The target is a DUF952 domain-containing protein from Myxococcota.

Target sequence: MDEPKRFESHVYKLLERADWESIEGQAEWDGSEVDRRDGFIHFSAADQVAETLRKHFATASELVLLSVSTSTVSLTWEPSRGGALFPHLYGPLPLGAIDRVEHLPRGPSGHELPPTLGLDSQRRE

Starting antibody Fv, with VH and VL each numbered sequentially: VH: EVQLVQSGAEVKKPGASVKVSCKASGYDFTKGNIYWVRQAPGQGLEWIGEILIRNLKTNFNEKFKSRATLTVDTSTSTAYLELSSLRSEDTAVYYCARIPIDGYWGQGTLVTVSS VL: DIQMTQSPSSLSASVGDRVTITCKASQNTNGYLAWFQQKPGKAPKGLIYSTDDLESGVPSRFSGSGSGTDFTLTISSLQPEDFATYYCQQQFRFPLTFGQGTKVEIK

Structure prediction before any mutation:
């Protein structure tokens, strides 16, 4: 059976700012407690970030968005939420694979995603 | 199809140990976790702990940590729960499950502890 | 530990009724809340994960809602096969704790 996959240049991780600060400067990261519970680091494709934000980060005070290059990590795309494929990293994330770290400002409707979300994927074909 | 098939019922005396097996099939065993839950007769569900197959790291409910051992044999795609120093209150059905995202459960293993 | 409290502990209902079960967590679960169905003598079966995502093969009459600490499982039109005990479980922090269960019985 063929392995399902998506072709993306970048995948994204939401993280509370305090959690990012606790790992910043390390060579690699084993993921959040939920990621360690599950045995892999959960990422989102660009079109999946907004729902992840709504479902799991609505009450967070300060968030960062990590943009991770797929050329430096080995991702497994597996069905989740309604059958769509989500990117999973079985193993630690090398922090050198992170291309951008963006603070998400909190507006009247909640956290605001950057307008450039997904442009990295379009440039990497 | 994902399947988790557990070993058969056990009868044990207080102070003994029991080892329950959980054989997985239908997926890449090394890419998941197995967690263990028990249910005493007429009672609710109680999480015992989990083992991450990739690195063999374990997380336990503190209630069980001193008496429970979780292991795997990747050559047979089988996870094991060993519970030592058994007491009558350990009488329960023991379940293995693959979680978090798909909720597949073994059929359960009744362990009866009686003198 | 995050304590999970379900209510009611049991209820009686008729086929076709709308059934609502609630689950309250002692701490924020960040939406990592699952629901399970268990029939006598059987293993639990996953229904919902991440608050409102249905497991594969689960009928659309089942739905989940809630946020933070307060969660609801709804069965929009109860069917004969839905008479069972239902458990919530938080999946955010170790140990992964279950609610006490809610038994749904035939009226």
């Amino acid at each position: 059976m063929d392995e399902p996959k998506r072709f993306e240049s970048h995948v994204y991780k939401l993280l509370e700012r305090a959690d990012w600060e606790s790992i910043e400067g390390q060579a690699e990261w084993d993921g959040s407690e939920v990621d360690r519970r599950d045995g892999f680091i959960h990422f989102s494709a660009a079109d999946q970030v907004a729902e992840t934000l709504r479902k799991h980060f609505a009450t967070a005070s300060e968030l960062v968005l990590l943009s991770v290059s797929t050329s430096t990590v080995s991702l497994t795309w597996e069905p989740s939420r309604g059958g769509a494929l989500f990117p999973h990293l079985y193993g630690p994330l090398p922090l050198g694979a992170i291309d951008r770290v963006e603070h998400l400002p909190r507006g009247p409707s909640g956290h605001e995603l950057p307008p450039t979300l997904g442009l990295d994927s379009q440039r990497r074909e | 199809e994902v399947q988790l098939v557990q070993s058969g019922a056990e009868v044990k005396k207080p102070g003994a140990s029991v080892k329950v097996s959980c054989k997985a099939s239908g997926y890449d065993f090394t890419k998941g976790n197995i967690y263990w839950v028990r249910q005493a007769p007429g009672q609710g569900l109680e999480w015992i702990g989990e083992i991450l197959i990739r690195n063999l790291k374990t997380n336990f409910n503190e209630k069980f940590k001193s008496r429970a051992t979780l292991t795997v044999d990747t050559s047979t795609s089988t996870a094991y729960l060993e519970l030592s120093s058994l007491r009558s209150e350990d009488t329960a059905v023991y379940y293995c499950a693959r979680i978090p995202i798909d909720g597949y459960w073994g059929q359960g293993t009744l362990v009866t502890v009686s003198s | 530990d995050i304590q999970m409290t379900q209510s009611p502990s049991s209820l009686s209902a008729s086929v076709g009724d709308r059934v609502t079960i609630t689950c309250k967590a002692s701490q924020n679960t960040n939406g990592y809340l699952a629901w399970f169905q268990q029939k006598p003598g059987k293993a639990p079966k996953g229904l919902i994960y991440s608050t409102d995502d249905l497991e594969s093969g689960v009928p659309s009459r089942f739905s989940g809602s809630g946020s933070g600490t307060d969660f609801t499982l709804t069965i929009s039109s109860l069917q004969p096969e839905d008479f069972a005990t239902y458990y919530c479980q938080q999946q955010f922090r170790f140990p992964l704790t279950f609610g006490q269960g809610t038994k749904v019985e035939i009226k």

All the structures and binding effects we discuss come from computation, and none from a measurement at the bench.

We begin with tyrosine in place of VL Asp53, in CDR-L2, and computed binding goes down. The aspartate forms a salt bridge with target Lys55 and rests against Arg81, although it also lies near the like-charged Glu51. Tyrosine hydrogen-bonds to that glutamate and leans on the lysine, but the lost charge pairing apparently matters more. The starting design remains the incumbent, our best so far.

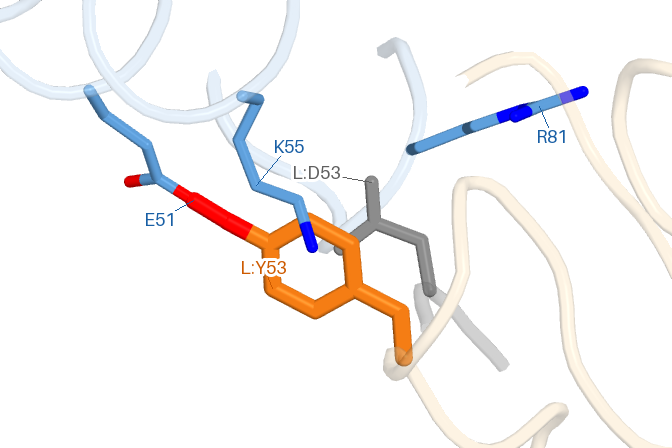
Tyrosine in place of VL Asp53 is shown with target Glu51, Lys55 and Arg81, with the old side chain gray, the new one orange and the target's residues blue. These views use one predicted model apiece and draw its polar contacts as dashes; some don't hold up in repeat predictions, and the text doesn't count them.

Next comes proline in place of VH Ile101, in CDR-H3. The substitution is computed to be favorable, and this candidate becomes the incumbent. Neither residue keeps a steady contact with the target, so the contacts offer no explanation. Proline restricts the backbone, and it may hold the loop in a useful shape.

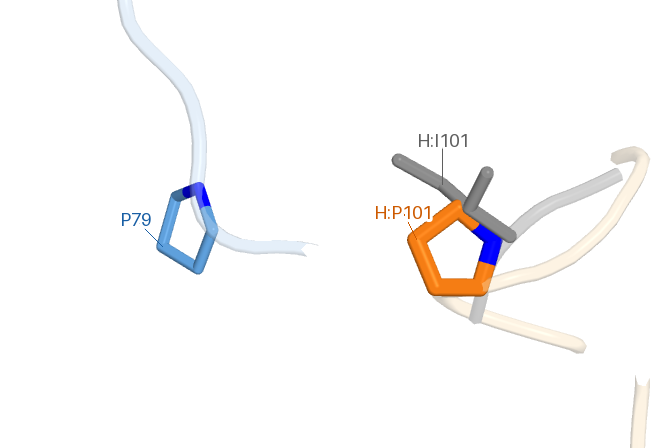
Proline replaces VH Ile101, drawn with target Pro79.

Now take asparagine in place of VL Tyr32 together with phenylalanine in place of VL Tyr49. The pair is expected to hurt, and we keep neither. In CDR-L1, the Tyr32 ring lies against target Val34 and His56, which the smaller asparagine hardly reaches. In the framework, Tyr49 hydrogen-bonds to the backbone of target Arg81; phenylalanine, lacking the hydroxyl, only rests against that residue. Either loss could be responsible.

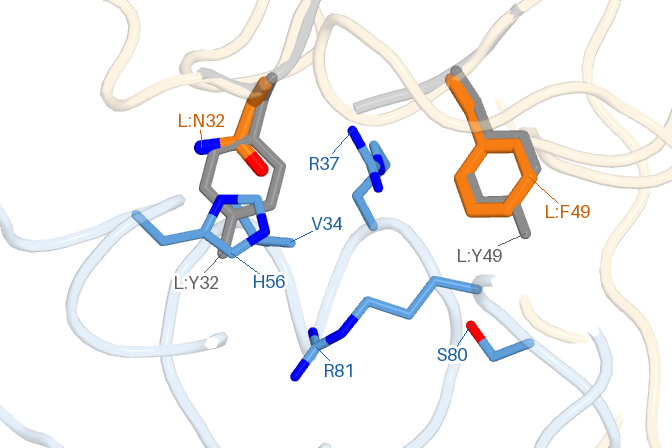
Asparagine replaces VL Tyr32 and phenylalanine replaces VL Tyr49, with target Val34, Arg37, His56, Ser80 and Arg81.

Aspartate in place of VL Arg93, in CDR-L3, is predicted to be severely damaging. The arginine makes a salt bridge with target Glu33, and reversing its charge would set one acid beside another. Repulsion is plausible, but the candidate cannot be placed on the target with confidence, so its contacts are unknown. Arginine stays.

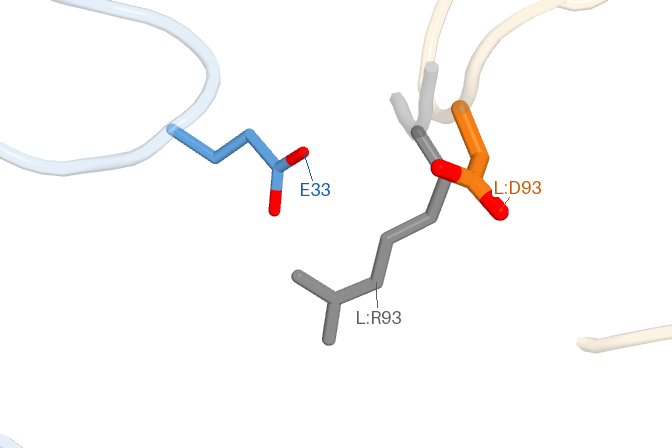
Aspartate replaces VL Arg93, shown with target Glu33.

In CDR-H2, tyrosine in place of VH Arg54 is predicted to be tolerated, with no real gain. Arginine lies against target Gly91, and tyrosine covers both Gly91 and Pro92. This stretch of loop seems to accept either large side chain without needing a positive charge. The incumbent stands.

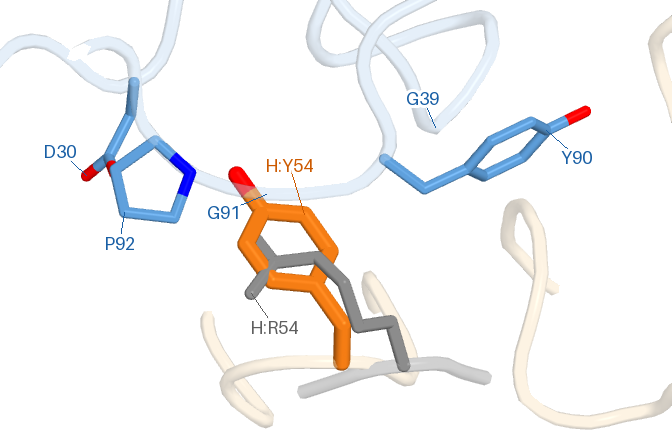
Tyrosine replaces VH Arg54, with target Asp30, Gly39, Tyr90, Gly91 and Pro92.

With proline in place of VL Leu96, in CDR-L3, computed binding goes up sharply, and we have a new incumbent. Both residues sit against target Arg37, so the visible differences lie around them. The side chain of VL Gln91 now hydrogen-bonds to Arg37, VH Ile99 meets target Asp38, and VH Pro100 meets target Tyr90, while VH Glu50 loses touch with Arg37. The compact, rigid proline may let both CDR3 loops settle more closely around this part of the target.

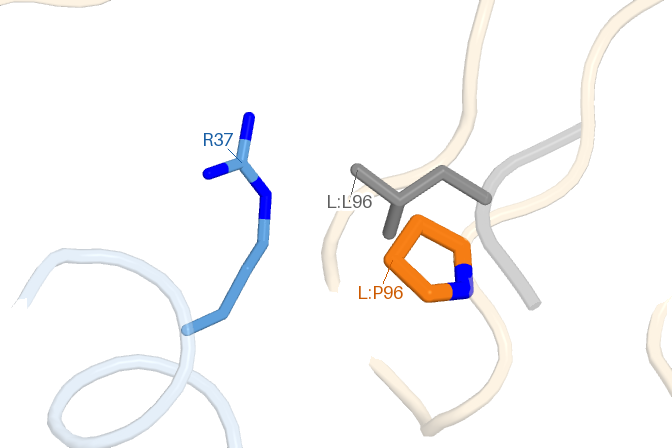
Proline replaces VL Leu96 beside target Arg37.

Our next candidate has proline in place of VL Tyr32 and glutamate in place of VL Asp52. It is computed to be highly unfavorable and is dropped. In the incumbent, the tyrosine covers target Val34 and His56, and the aspartate pairs with target Lys55. Proline removes the aromatic ring and may distort CDR-L1, while glutamate keeps the charge on a longer arm. No reliable binding arrangement emerges, and we cannot divide the blame.

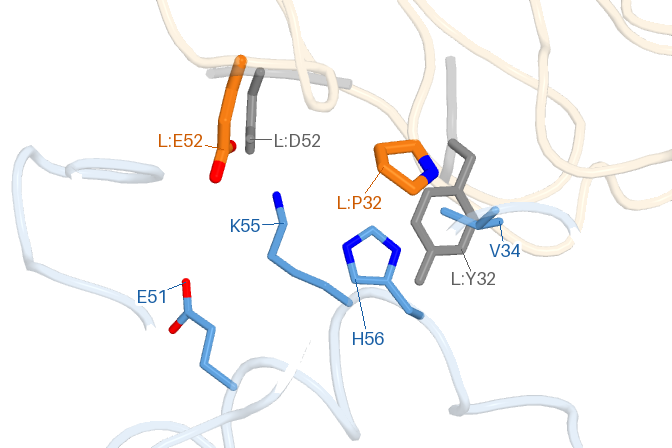
Proline in place of VL Tyr32 and glutamate in place of VL Asp52 are laid onto the earlier design's pose, with target Val34, Glu51, Lys55 and His56.

Consider glutamate in place of VH Lys31, with threonine in place of VH Ile99. Together they are expected to reduce affinity greatly, so the incumbent holds. The CDR-H1 lysine lies against target Tyr90, whereas glutamate finds no lasting partner. The CDR-H3 isoleucine presses on target Asp38, whereas the smaller threonine only grazes Arg37. VH Pro100 also leaves Tyr90. Poorer packing probably contributes, though neither substitution is tested alone.

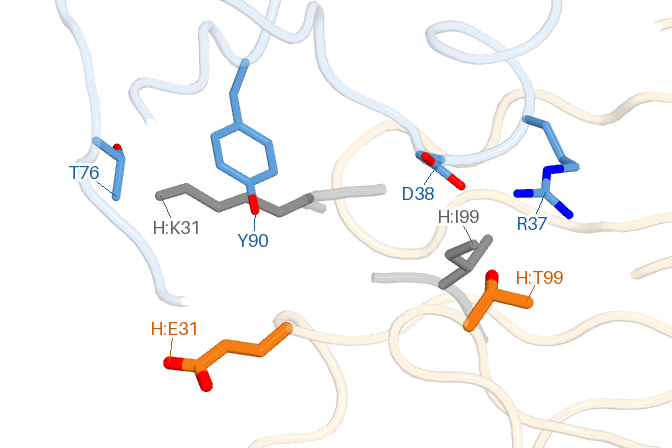
Threonine replaces VH Ile99 and glutamate replaces VH Lys31, with target Arg37, Asp38, Thr76 and Tyr90.

What about isoleucine in place of VH Pro101, restoring the original residue? Computed binding goes down steeply, and proline stays. The proline still has no steady target contact, and isoleucine merely brushes target Arg81. Farther away, however, VH Asn33 loses its hydrogen bond to the backbone of target Arg36, and VH Lys57 loses its salt bridge with target Asp30. This supports the idea that the proline helps position the rest of VH.

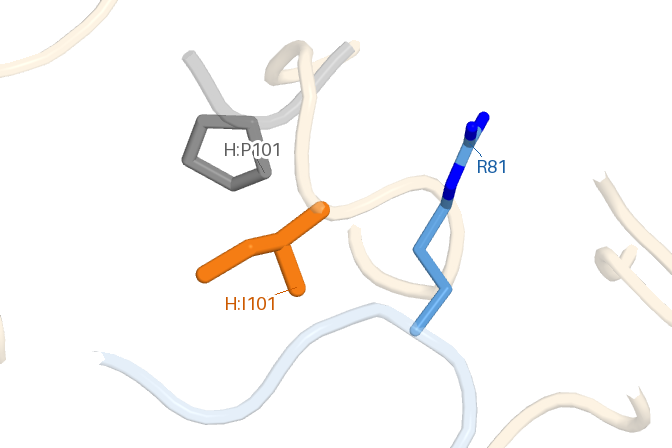
Isoleucine replaces VH Pro101, shown with target Arg81.

One residue earlier, histidine in place of VH Pro100 is expected to hurt badly. This proline does touch the target, nestling against the rings of Phe40 and Tyr90. The larger, more polar histidine holds on to neither. Nearby, VH Ile99 leaves target Asp38, and VH Asp102 loses its salt bridge with target Arg37. Proline seems to supply both a nonpolar surface and the loop's shape, and we retain it.

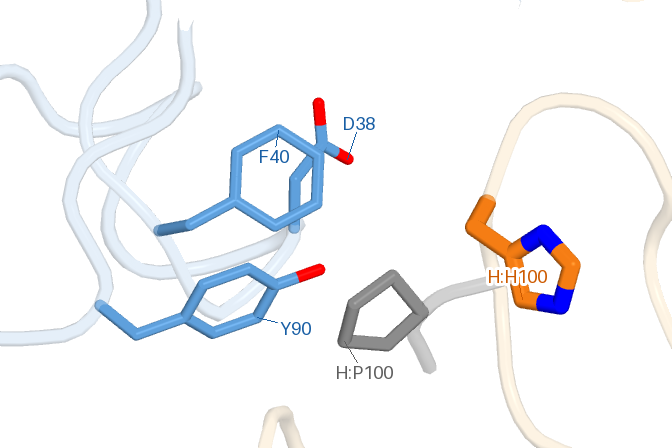
Histidine replaces VH Pro100, with target Asp38, Phe40 and Tyr90.

Back in the framework, lysine in place of VL Tyr49 leaves computed binding essentially unchanged, and is not adopted. The tyrosine's hydrogen bond to the backbone of target Arg81 gives way to a glancing contact with Ser80. That bond therefore looks dispensable, which suggests, without proving it, that Tyr32 was the costlier loss when both tyrosines changed together.

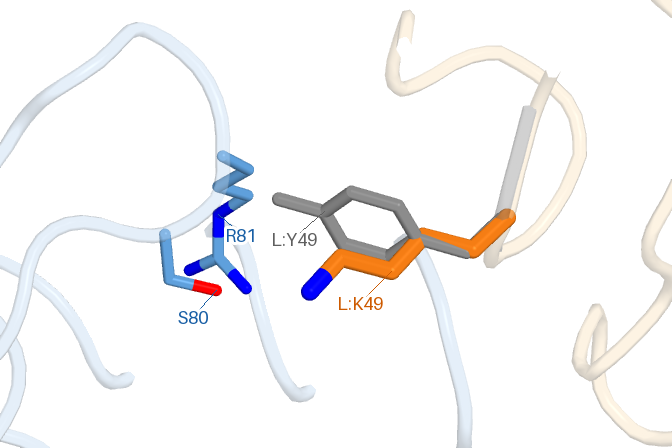
Lysine replaces VL Tyr49, with target Ser80 and Arg81.

Threonine in place of VL Asp53 is predicted to be strongly damaging. The salt bridge to target Lys55 becomes a hydrogen bond, and this position no longer rests on target Arg81. VL Asn30 also loses its hydrogen bond to the backbone of target His56. A large neutral residue and a small one have now both fared worse here, so the negative charge is probably what counts. We keep the aspartate.

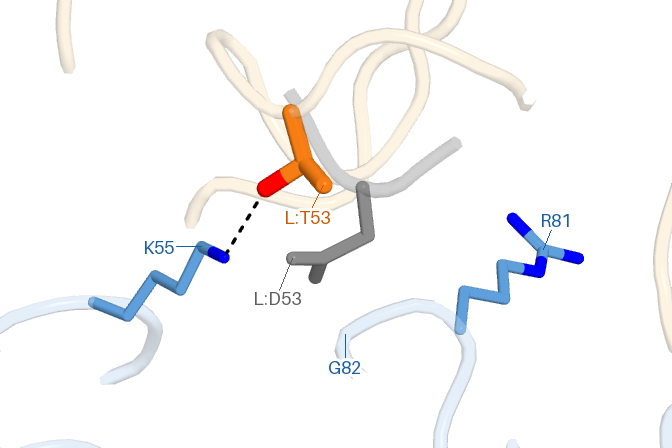
Threonine replaces VL Asp53, with target Lys55, Arg81 and Gly82.

For isoleucine in place of VH Leu52, in CDR-H2, the predicted effect is neutral. Leucine only skims target Gly39, and isoleucine only skims target Arg36. With so little contact, moving the branch of the side chain seems to matter little. The incumbent is unchanged.

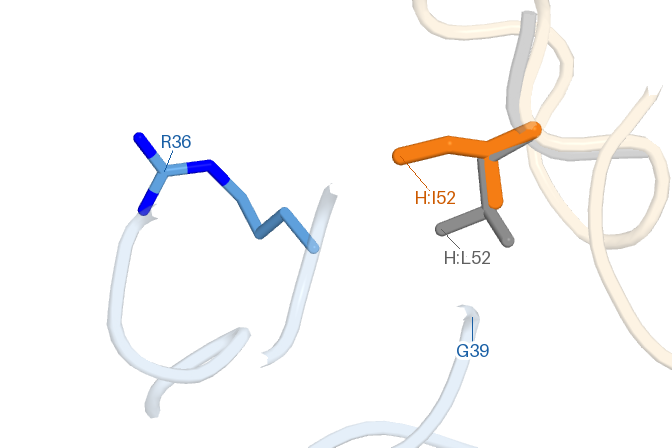
Isoleucine replaces VH Leu52, with target Arg36 and Gly39.

Then we have tryptophan in place of VL Phe94, in CDR-L3, which is computed to be unfavorable. Both rings lie against Glu33, Arg36 and Arg37 on a target helix, and both residues hydrogen-bond to Glu33 through their own backbone. VL Arg93 regains its salt bridge to Glu33, but VL Pro96 loses target Arg37 and VH Pro100 loses target Tyr90. The bigger ring may nudge the interface out of register, and phenylalanine stays.

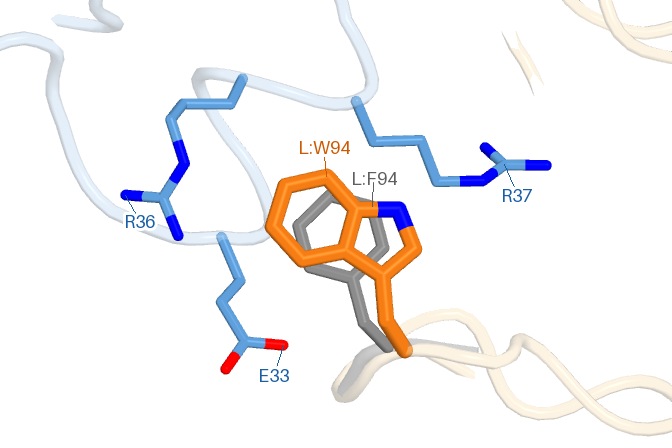
Tryptophan replaces VL Phe94, with target Glu33, Arg36 and Arg37.

Another candidate combines asparagine in place of VH Leu52 with asparagine in place of VL Gly31. The combination is expected to enhance affinity, and both substitutions enter the incumbent. VH Asn52 remains in marginal contact with target Gly39, as the leucine was. In CDR-L1, glycine scarcely reaches target Lys55 and His56, while the new amide hydrogen-bonds to the backbone of Lys55. That bond is an appealing explanation, but no candidate separates the two substitutions.

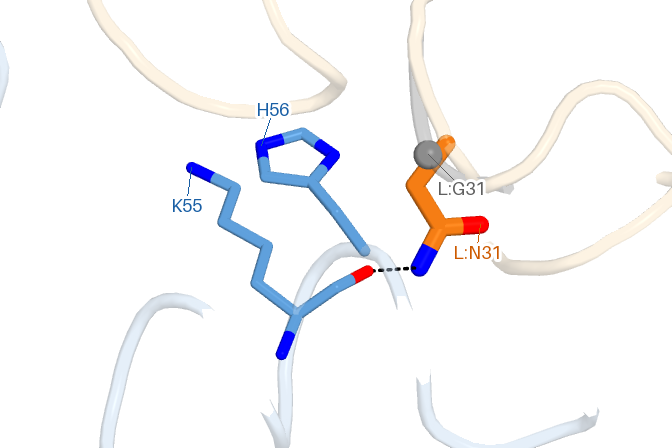
Asparagine replaces VL Gly31, with target Lys55 and His56.

Now we put histidine in place of VH Lys57 and aspartate in place of VL Gln91. Computed binding goes down a long way, and neither is carried forward. In CDR-H2, the lysine's salt bridge to target Asp30 disappears, with no steady contact from histidine to replace it. In CDR-L3, glutamine hydrogen-bonds to target Arg37 and lies along it. Aspartate forms a salt bridge with that arginine, but also comes close to the negative target Asp38, and VH Asp102 loses its own bridge to Arg37. The new charge pair may thus cost more than it brings, although the missing lysine could also explain the drop.

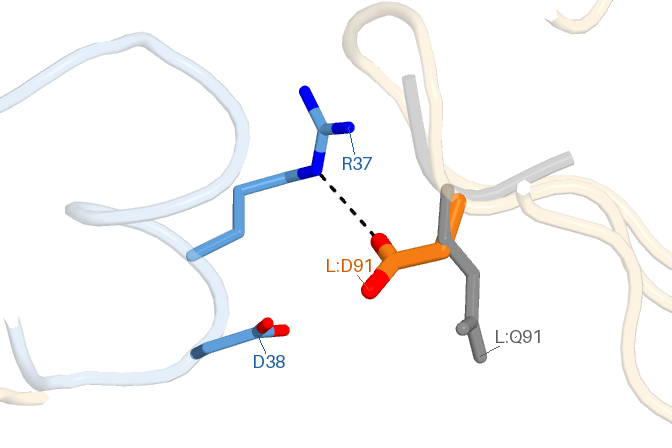
Aspartate replaces VL Gln91, with target Arg37 and Asp38.

Threonine in place of VL Ser50, in CDR-L2, is predicted to be tolerated but no better. The hydrogen bond to target Lys55 comes from the binder's backbone, so it survives the substitution. Threonine, with its extra methyl group, also touches target His56, without a clear benefit. Serine is retained.

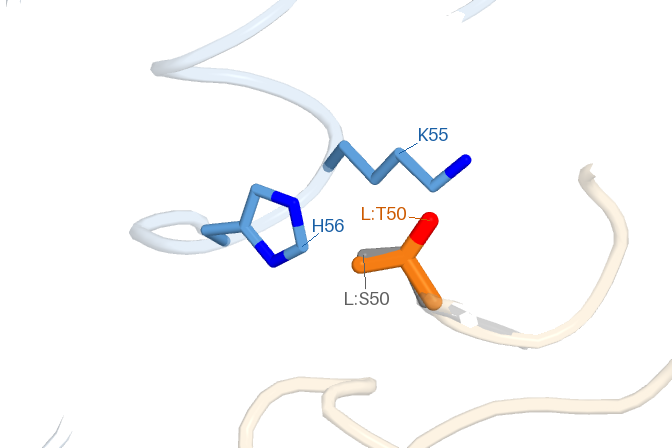
Threonine replaces VL Ser50, with target Lys55 and His56.

The best design overall therefore carries Asn52 and Pro101 in VH, and Asn31 and Pro96 in VL. It is predicted to bind far better than the starting design, with a confidently modelled interface.

Its sequence is: VH: EVQLVQSGAEVKKPGASVKVSCKASGYDFTKGNIYWVRQAPGQGLEWIGEINIRNLKTNFNEKFKSRATLTVDTSTSTAYLELSSLRSEDTAVYYCARIPPDGYWGQGTLVTVSS VL: DIQMTQSPSSLSASVGDRVTITCKASQNTNNYLAWFQQKPGKAPKGLIYSTDDLESGVPSRFSGSGSGTDFTLTISSLQPEDFATYYCQQQFRFPPTFGQGTKVEIK

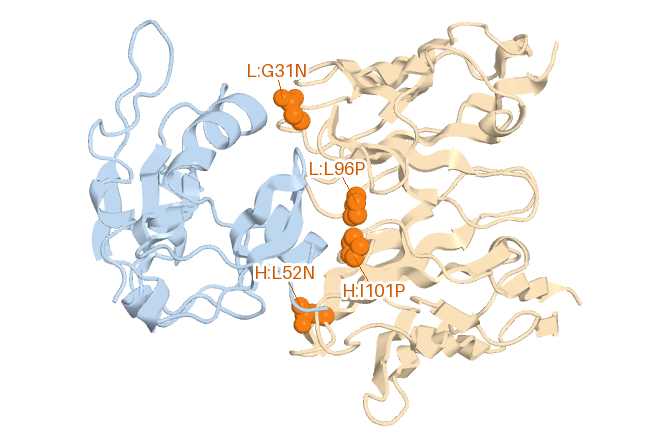
The whole final complex is shown with the target pale blue, the binder pale orange, and the side chains that differ from the start as orange spheres.

So what does this target want? The predictions favor a close fit around target Arg37, with a neutral amide at VL Gln91, an aromatic ring of moderate size at VL Phe94, a compact VL Pro96 and a salt bridge from VH Asp102. Beside it, they favor nonpolar packing from VH Ile99 on target Asp38 and from VH Pro100 on target Phe40 and Tyr90. VH Pro101 appears to support all this through loop shape.

Around target Lys55 and His56, the predictions favor the negative charge of VL Asp53. The best design also uses VL Asp52, the ring of VL Tyr32 and hydrogen bonds from VL Asn30 and Asn31 here, and pairs VH Lys57 with target Asp30, though none of these is tested alone. VH positions 52 and 54 and VL positions 49 and 50 appear more forgiving.

The predictions argue against neutralizing VL Asp53, placing an acid at VL position 93 near target Glu33, enlarging VL Phe94 or giving up the CDR-H3 prolines. They also suggest caution with an acid aimed at target Arg37, because Asp38 sits right next to it.